# Recognizing CutA with a helical minibinder

The bacterial divalent-cation tolerance protein CutA posed a problem of mixed chemistry. At this site, hydrophobic side chains on its loops lay among acidic and basic residues on its helices, so a binder had to cover nonpolar surface while accommodating charges of both signs. All structures and binding outcomes described here came from computational prediction, and none was measured.

Target sequence: MIPPYSIVFVTAPDRKAADTIADGLINAHLAACVNIVPGLSSVYWWEKKVQRSEEILLIIKTRTALLAELGDFVKKNHPSSVPEVISVHIQDGFKGYLDFIGANTLFTKRSREGPRA

The starting binder, 79 residues long: GEKELEEAAEMVAEIIYEVAKQNGMDPEKAIDYYLEDEEGKKDMKAVLKYFKFDKSEENLEKLKKVAREKYKEYLKKKQ

Here is the predicted structure of the unmutated complex.
């Protein structure tokens, strides 16, 4: 069985990009929570050279079912042509918080109540 | 392929059951509520995309059909 919730890591080059991505994900109900963590120093290979940059880390909590749509949203709204968007399954957690993830993402955030029991 | 479609359908069934319980919905009616609603298409298409299916109406209908079957099985296990 696929774990129902995941954490996604995204790096953004500046606060404007981070805010755009975070706000967009939340408003589209593609994520329940985004932590915006400044002060990231990155070292990586790009075009056969070692690059250094200052970045911002986004820690995103969402449904595993939404990872592909989330990835496309980030790609569309990220200034890099090869954005860092990677995920891990949440193995376990406090039930109240896991329920919060579900309650604030697609499937649950439709505006209409379904048929009552 | 067929295995991936079944996994997608199982995911849909489990999510709908969880949502029904959390929101006080009748679990026997929840599946049709989600699958018949136009807004529910976004939810189903997100699952199709996760399992690497194109978001065509053909694949959507296949997913809905198998999800109903998996949901019936899921409800029996919860009795």
């Amino acid at each position: 069985m696929i774990p129902p919730y995941s954490i996604v890591f995204v790096t953004a080059p500046d606060r404007k990009a981070a805010d755009t991505i975070a706000d967009g994900l939340i408003n589209a109900h593609l994520a329940a929570c985004v932590n915006i963590v400044p002060g990231l120093s990155s070292v990586y290979w790009w075009e056969k050279k070692v690059q250094r940059s200052e970045e911002i880390l986004l820690i995103i909590k969402t449904r595993t079912a939404l990872l592909a749509e989330l990835g496309d949203f980030v790609k569309k709204n990220h200034p890099s042509s090869v954005p860092e968007v990677i995920s891990v399954h949440i193995q376990d957690g406090f039930k109240g918080y896991l329920d919060f993830i579900g309650a604030n993402t697609l499937f649950t955030k439709r505006s209409r109540e379904g048929p009552r029991a | 392929g067929e295995k991936e479609l079944e996994e997608a359908a199982e995911m849909v069934a489990e999510i709908i059951y969880e949502v029904a319980k959390q929101n006080g919905m009748d679990p026997e009616k929840a599946i049709d509520y989600y699958l018949e609603d136009e807004e529910g298409k976004k939810d189903m298409k997100a699952v199709l995309k996760y399992f690497k299916f194109d978001k065509s109406e053909e694949n959507l209908e296949k997913l809905k059909k198998v999800a109903r079957e998996k949901y019936k099985e899921y409800l029996k296990k919860k009795q």

Each step made one or more replacements in the incumbent, the best binder so far, which stayed in place unless a variant outranked it.

## The second and third helices and their loops

In the first step, the binder carrying D26Y/Y33L was predicted to rank far below the incumbent. The binder's loop residue D26 had shared a backbone hydrogen bond with target P115 and touched A117, while Y33, on its second helix, had rested against target E113, G114 and P115. The variant could not be placed reliably on the target, and neither replacement could be blamed alone.

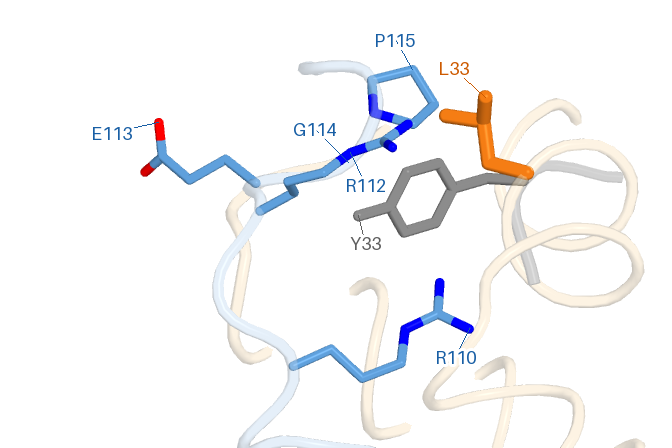
Y33L laid onto the earlier pose near target E113, G114 and P115, with the old side chain gray, the new one orange and target residues blue. Each close-up shows one of several predicted models, with close polar atoms joined by dashes; the text counts only contacts that most of the models share.

Y50R/K55N made predicted binding much weaker. Y50, on the binder's third helix, had packed against target T64 and L67, and K55, in a binder loop, had formed a salt bridge with target E69. No dependable pose emerged. Putting a charge where a ring had lain and removing one from an ion pair could each have contributed.

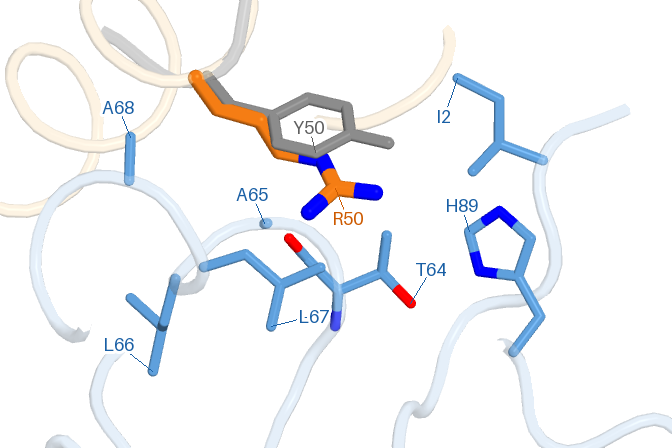
Y50R laid onto the earlier pose, with target T64, A65 and L67.

Carrying A46L, the modelled complex appeared far less stable. This third-helix alanine had only grazed target A65, L66 and E69, and the leucine variant found no convincing placement. The methyl group probably occupied a gap too narrow for a larger side chain.

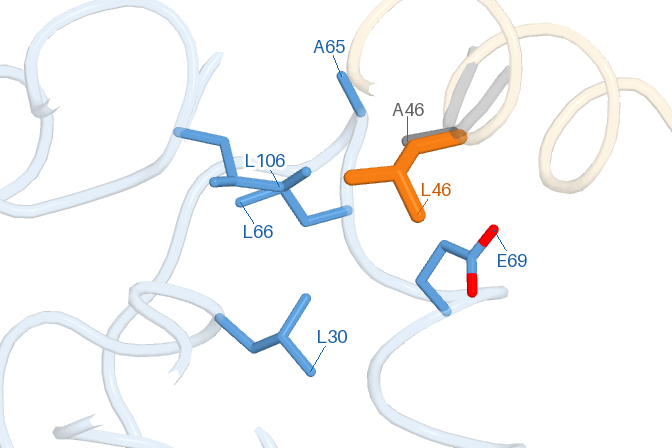
A46L laid onto the earlier pose, with target A65, L66 and E69.

Swapping in K45L, one position earlier, left a binder predicted to be about as good as the incumbent. The lysine had merely brushed target E69, and leucine kept no regular contact, so the added hydrophobic surface apparently had nothing on CutA to cover.

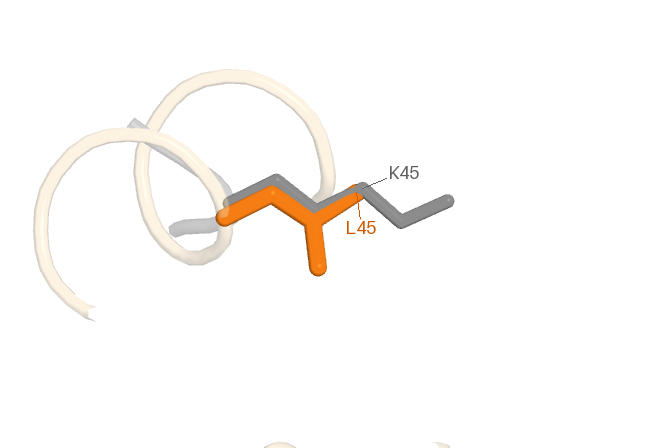
K45L, with no target residue near enough to be drawn.

## The target's two ends and the surroundings of F107

There was reason to expect that N23D/G40A made binding much weaker. N23, on the binder's first helix, had made a hydrogen bond involving the backbone with target R116, whereas aspartate only skimmed target K109. On the third helix, A40 packed on target F107, where glycine had barely reached R110. Binder I15 gained contact with target R63, but binder G24 and D26 lost their backbone bonds to the target's tail. The contributions of the two replacements could not be separated.

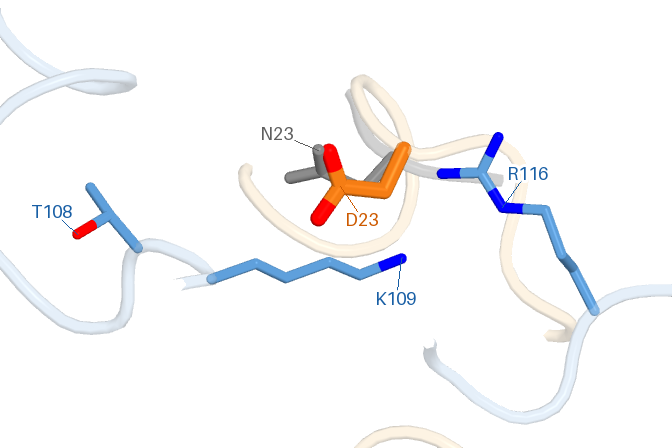
N23D, with target T108, K109 and R116.

For the F51L variant, predicted affinity declined sharply. F51, on the binder's third helix, had packed against target I2, and with leucine the binding pose became uncertain. Since leucine is also hydrophobic, the size or flat face of the ring seemed to matter.

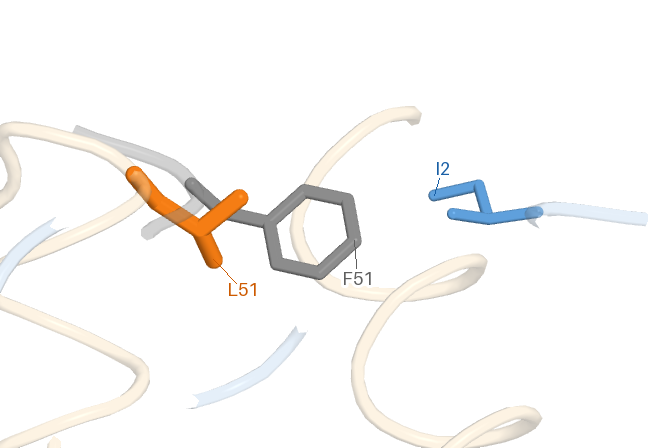
F51L laid onto the earlier pose, with target I2.

With D37Y, the binder likely ranked alongside the incumbent. The loop aspartate had formed a salt bridge with target R110, and tyrosine found no lasting partner. Binder N23, G24 and M25 also lost contacts with the target's tail. Evidently these interactions could be given up at little predicted cost.

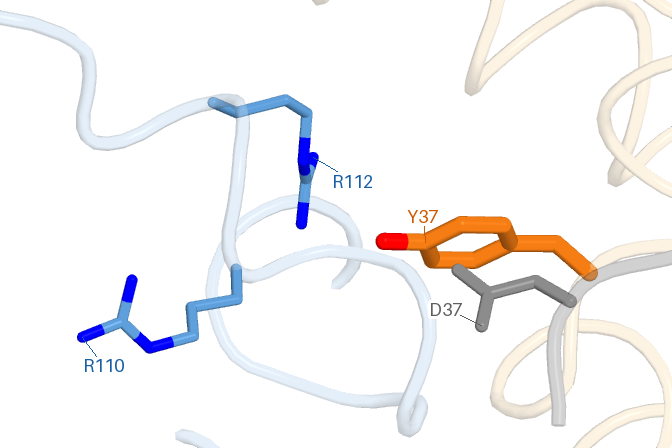
D37Y, with target R110 and R112.

D43M made predicted binding stronger, and the variant became the incumbent. The third-helix aspartate had lain against target F107 while pairing with R110. Methionine kept the packing and gave up the salt bridge, and binder M25 and D26 lost contacts with the tail. A flexible nonpolar chain plausibly suited the phenyl ring better than a carboxylate, which is costly to strip of water.

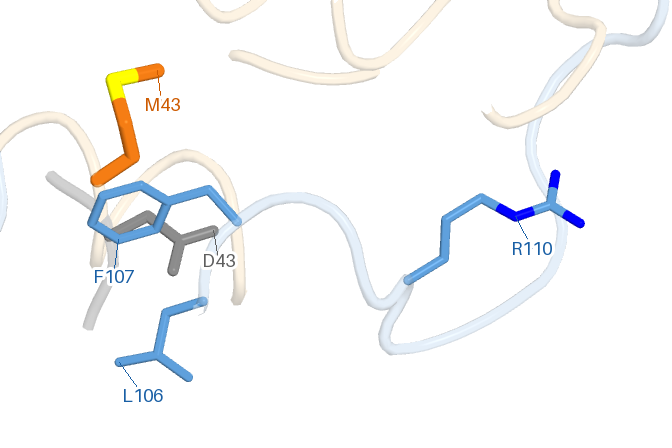
D43M, with target L106, F107 and R110.

## Along the first helix

Carrying M11H/G24V, the modelled complex appeared far less stable than the new incumbent. M11, on the binder's first helix, had packed on target I2 and A65, and the loop residue G24 had lightly touched target R116. The variant had no well-defined pose. Histidine may have been too polar for that patch, or valine too restrictive for a loop built around glycine.

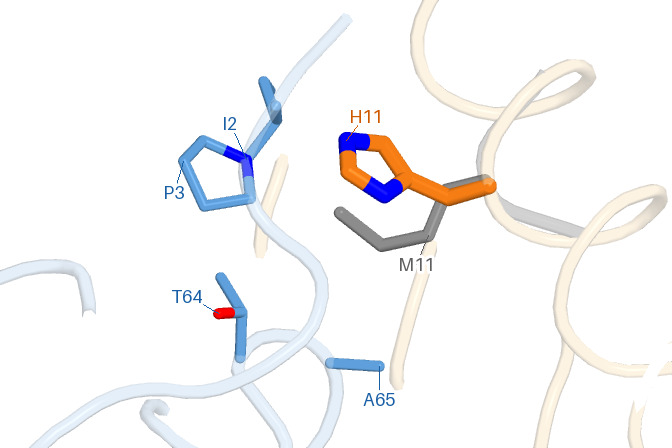
M11H laid onto the earlier pose, with target I2, T64 and A65.

Swapping in E14P/Y33M left a much weaker binder in the prediction. Binder E14 had made only glancing contact with target M1, I2 and P4, while binder Y33 had packed on target G114 and P115. Again no reliable complex resulted. Proline cannot donate a backbone hydrogen bond and may have disrupted the first helix, although its effect was not isolated.

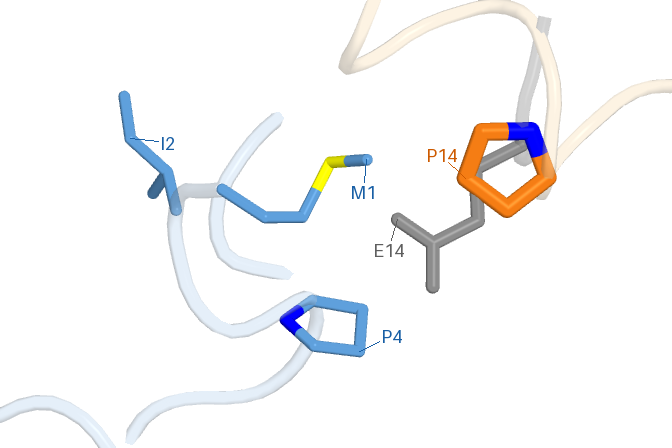
E14P laid onto the earlier pose, with target M1, I2 and P4.

There was reason to expect that Q22N/K55R made binding stronger, and both replacements were carried forward. In the incumbent, binder Q22 had touched target T108, and binder K55 no longer held a consistent contact. The shorter N22 withdrew from the target, while R55 restored the salt bridge with target E69. Binder Y34 also gained packing on target F107, and binder M43 on L106. Arginine's reach and broad guanidinium group offered a possible explanation, but the credit belonged to the pair.

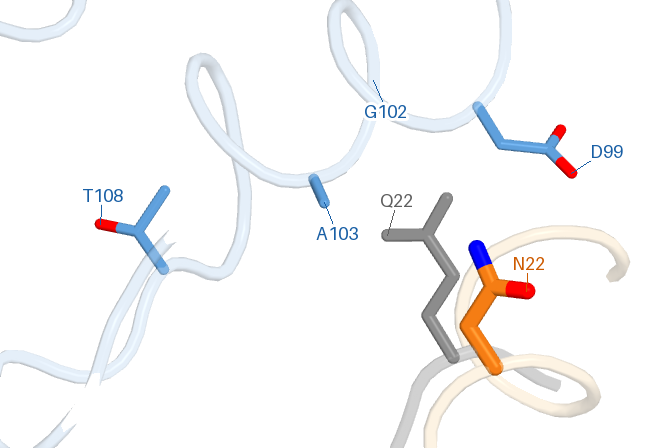
Q22N, with target D99, G102, A103 and T108.

## The face of the third helix

For the M43I variant, predicted affinity declined. Methionine had spanned target L106 and F107, but isoleucine reached only F107. Binder Y34 lost its packing on that ring, and binder E39 lost a hydrogen bond to the same residue's backbone. Taken with D43M, this suggested that the position favored a long, unbranched nonpolar chain.

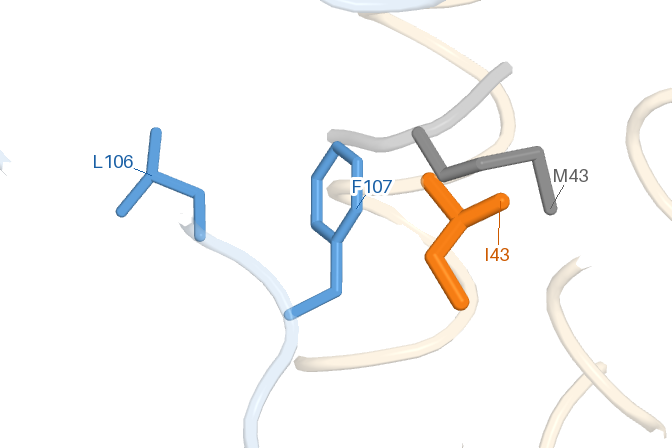
M43I, with target L106 and F107.

With K49R/F51I, the binder likely ranked far below the incumbent. Binder K49 had packed on target A68 and E69 and paired with D72; arginine kept the A68 contact and formed salt bridges with both acids. I51, however, lost the packing of F51 on target I2, and binder K21 came near the like-charged target K95. New contacts from binder M11 and G24 did not compensate. The earlier F51L result made loss of the ring the likelier cause.

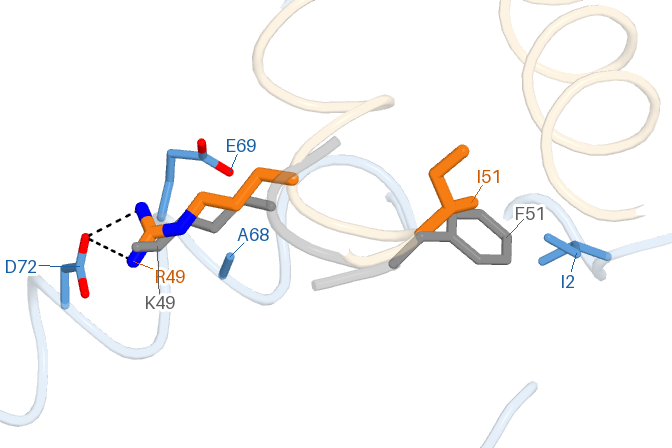
K49R/F51I, with target I2, A68, E69 and D72.

K45N made predicted binding weaker. Like leucine before it, asparagine lost the lysine's faint contact with target E69. Elsewhere, binder E39 gained packing on target R110, and binder Y74 on target M1. The contacts did not explain the decline, though asparagine favors a helix less than either lysine or leucine does.

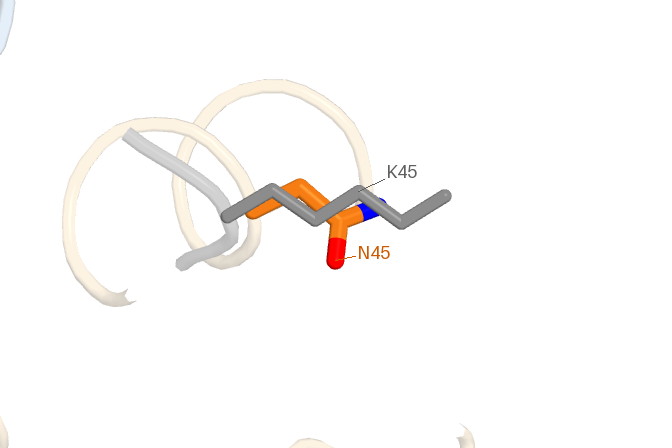
K45N, with no target residue within drawing range.

Carrying A46Q/F51W, the modelled complex appeared far less stable. The binder shifted, and Q46 hydrogen-bonded to target Y5 and R63 and touched G102, away from the alanine's former neighbors. W51 did not keep the contact with target I2. Binder M11 also left I2, and binder E39 and K49 lost contacts with target F107 and E69, respectively. Either enlarged side chain might have forced the move.

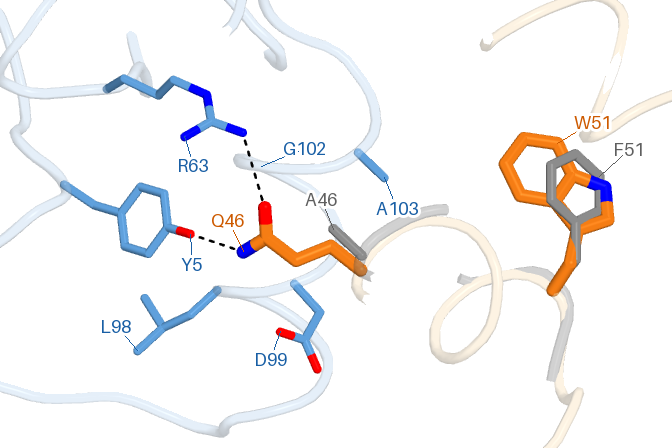
A46Q/F51W, with the old binder laid onto the new pose near target Y5, R63 and G102.

## The flanks of the interface

Swapping in Y34V left a binder predicted to be weaker. The second-helix tyrosine had packed on target F107, which valine scarcely reached. The pose shifted: binder V19 and Y33 picked up target L106 and K109, respectively, while binder E39, M43 and K49 each lost a contact. Valine was probably too short to cover this side of the ring.

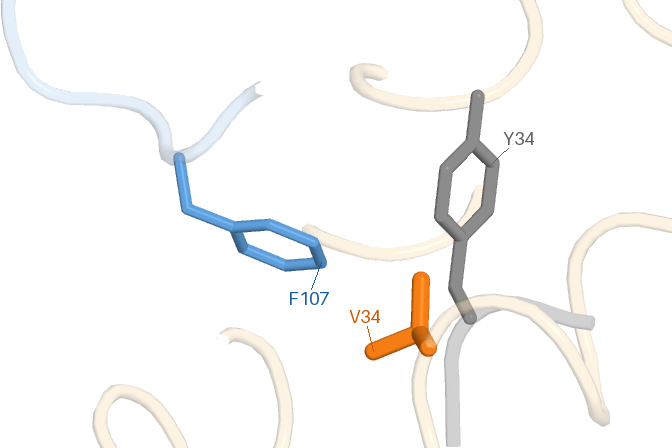
Y34V, with target F107.

There was reason to expect that Y50S made binding much weaker. Serine hydrogen-bonded to the backbone of target A65 and A68 but gave up the tyrosine's packing on T64 and L67. New contacts from binder E7, E10 and M11 did not offset the change. As Y50R/K55N had also suggested, the broad aromatic surface seemed difficult to replace with polar chemistry.

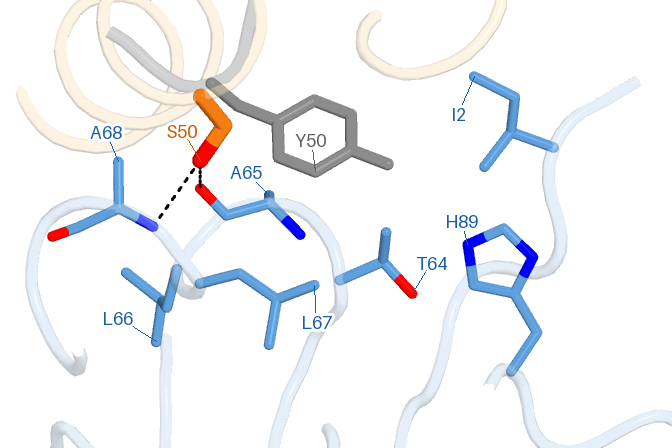
Y50S, with target T64, A65, L67 and A68.

For the V19S variant, predicted affinity declined. Both valine and serine touched target F107 from the binder's first helix, and binder Y33 gained packing on target R110, so lost contacts were not the explanation. A small hydroxyl-bearing side chain presumably made a poorer neighbor for the phenyl ring.

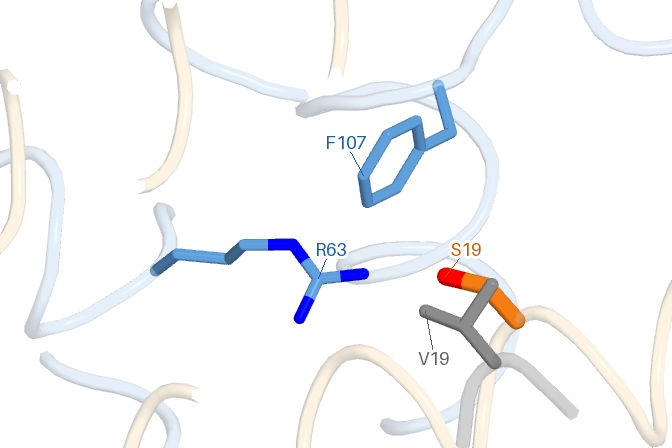
V19S, with target R63 and F107.

With Y33N/Y34L, the binder likely ranked above the incumbent, and it took that place. Binder Y33 had by then lost regular contact with the target, and asparagine only brushed target R110. L34 packed on both target F107 and R110, where tyrosine had engaged F107 alone, although binder E39 lost its bond to the F107 backbone. Leucine extends farther than valine and may have fitted this space well, but it was never tested without Y33N.

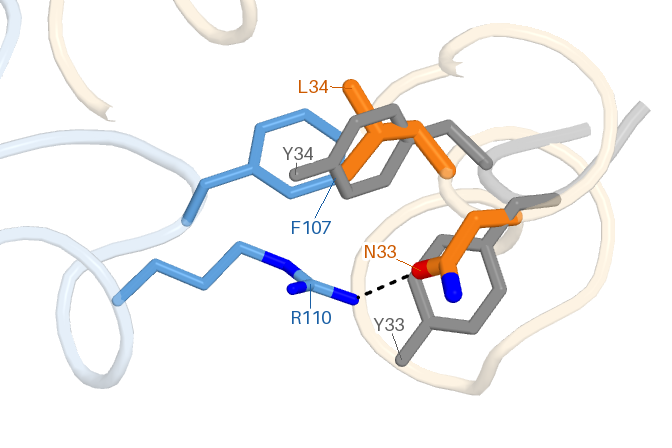
Y33N/Y34L, with target F107 and R110.

## The assembled interface

The best design overall carried Q22N/Y33N/Y34L/D43M/K55R. It was predicted to bind far better than the starting binder, with a confidently modelled interface.

Final sequence: GEKELEEAAEMVAEIIYEVAKNNGMDPEKAIDNLLEDEEGKKMMKAVLKYFKFDRSEENLEKLKKVAREKYKEYLKKKQ

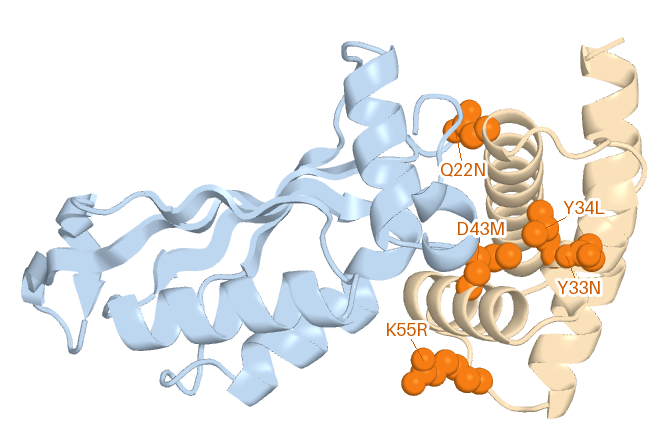
The final complex, with the target pale blue, the binder pale orange and side chains that differ from the start as orange spheres.

The predictions favored a nonpolar enclosure around target L106 and F107, built from binder I15, V19, L34 and M43. Position 43 did best with flexible methionine, position 19 preferred valine to serine, and position 34 seemed to need more reach than valine offered. A second patch placed binder M11 and F51 on target I2, and binder Y50 on target T64 and L67. Every variant that altered either aromatic residue fared much worse.

Charge pairs bordered these patches. Binder K49 met target D72, binder R55 met target E69, and binder E18 met target R63 while also hydrogen-bonding to Y5. Binder D37 paired with target R110, although that bridge had appeared dispensable, and the early contacts with the target's extreme tail were absent from the final interface.

For this site, the predictions therefore favored keeping Y50 and F51, leaving position 46 small and offering basic side chains to the target's acidic helix. They argued against asparagine at position 45 and against trading close nonpolar packing for additional polar contacts.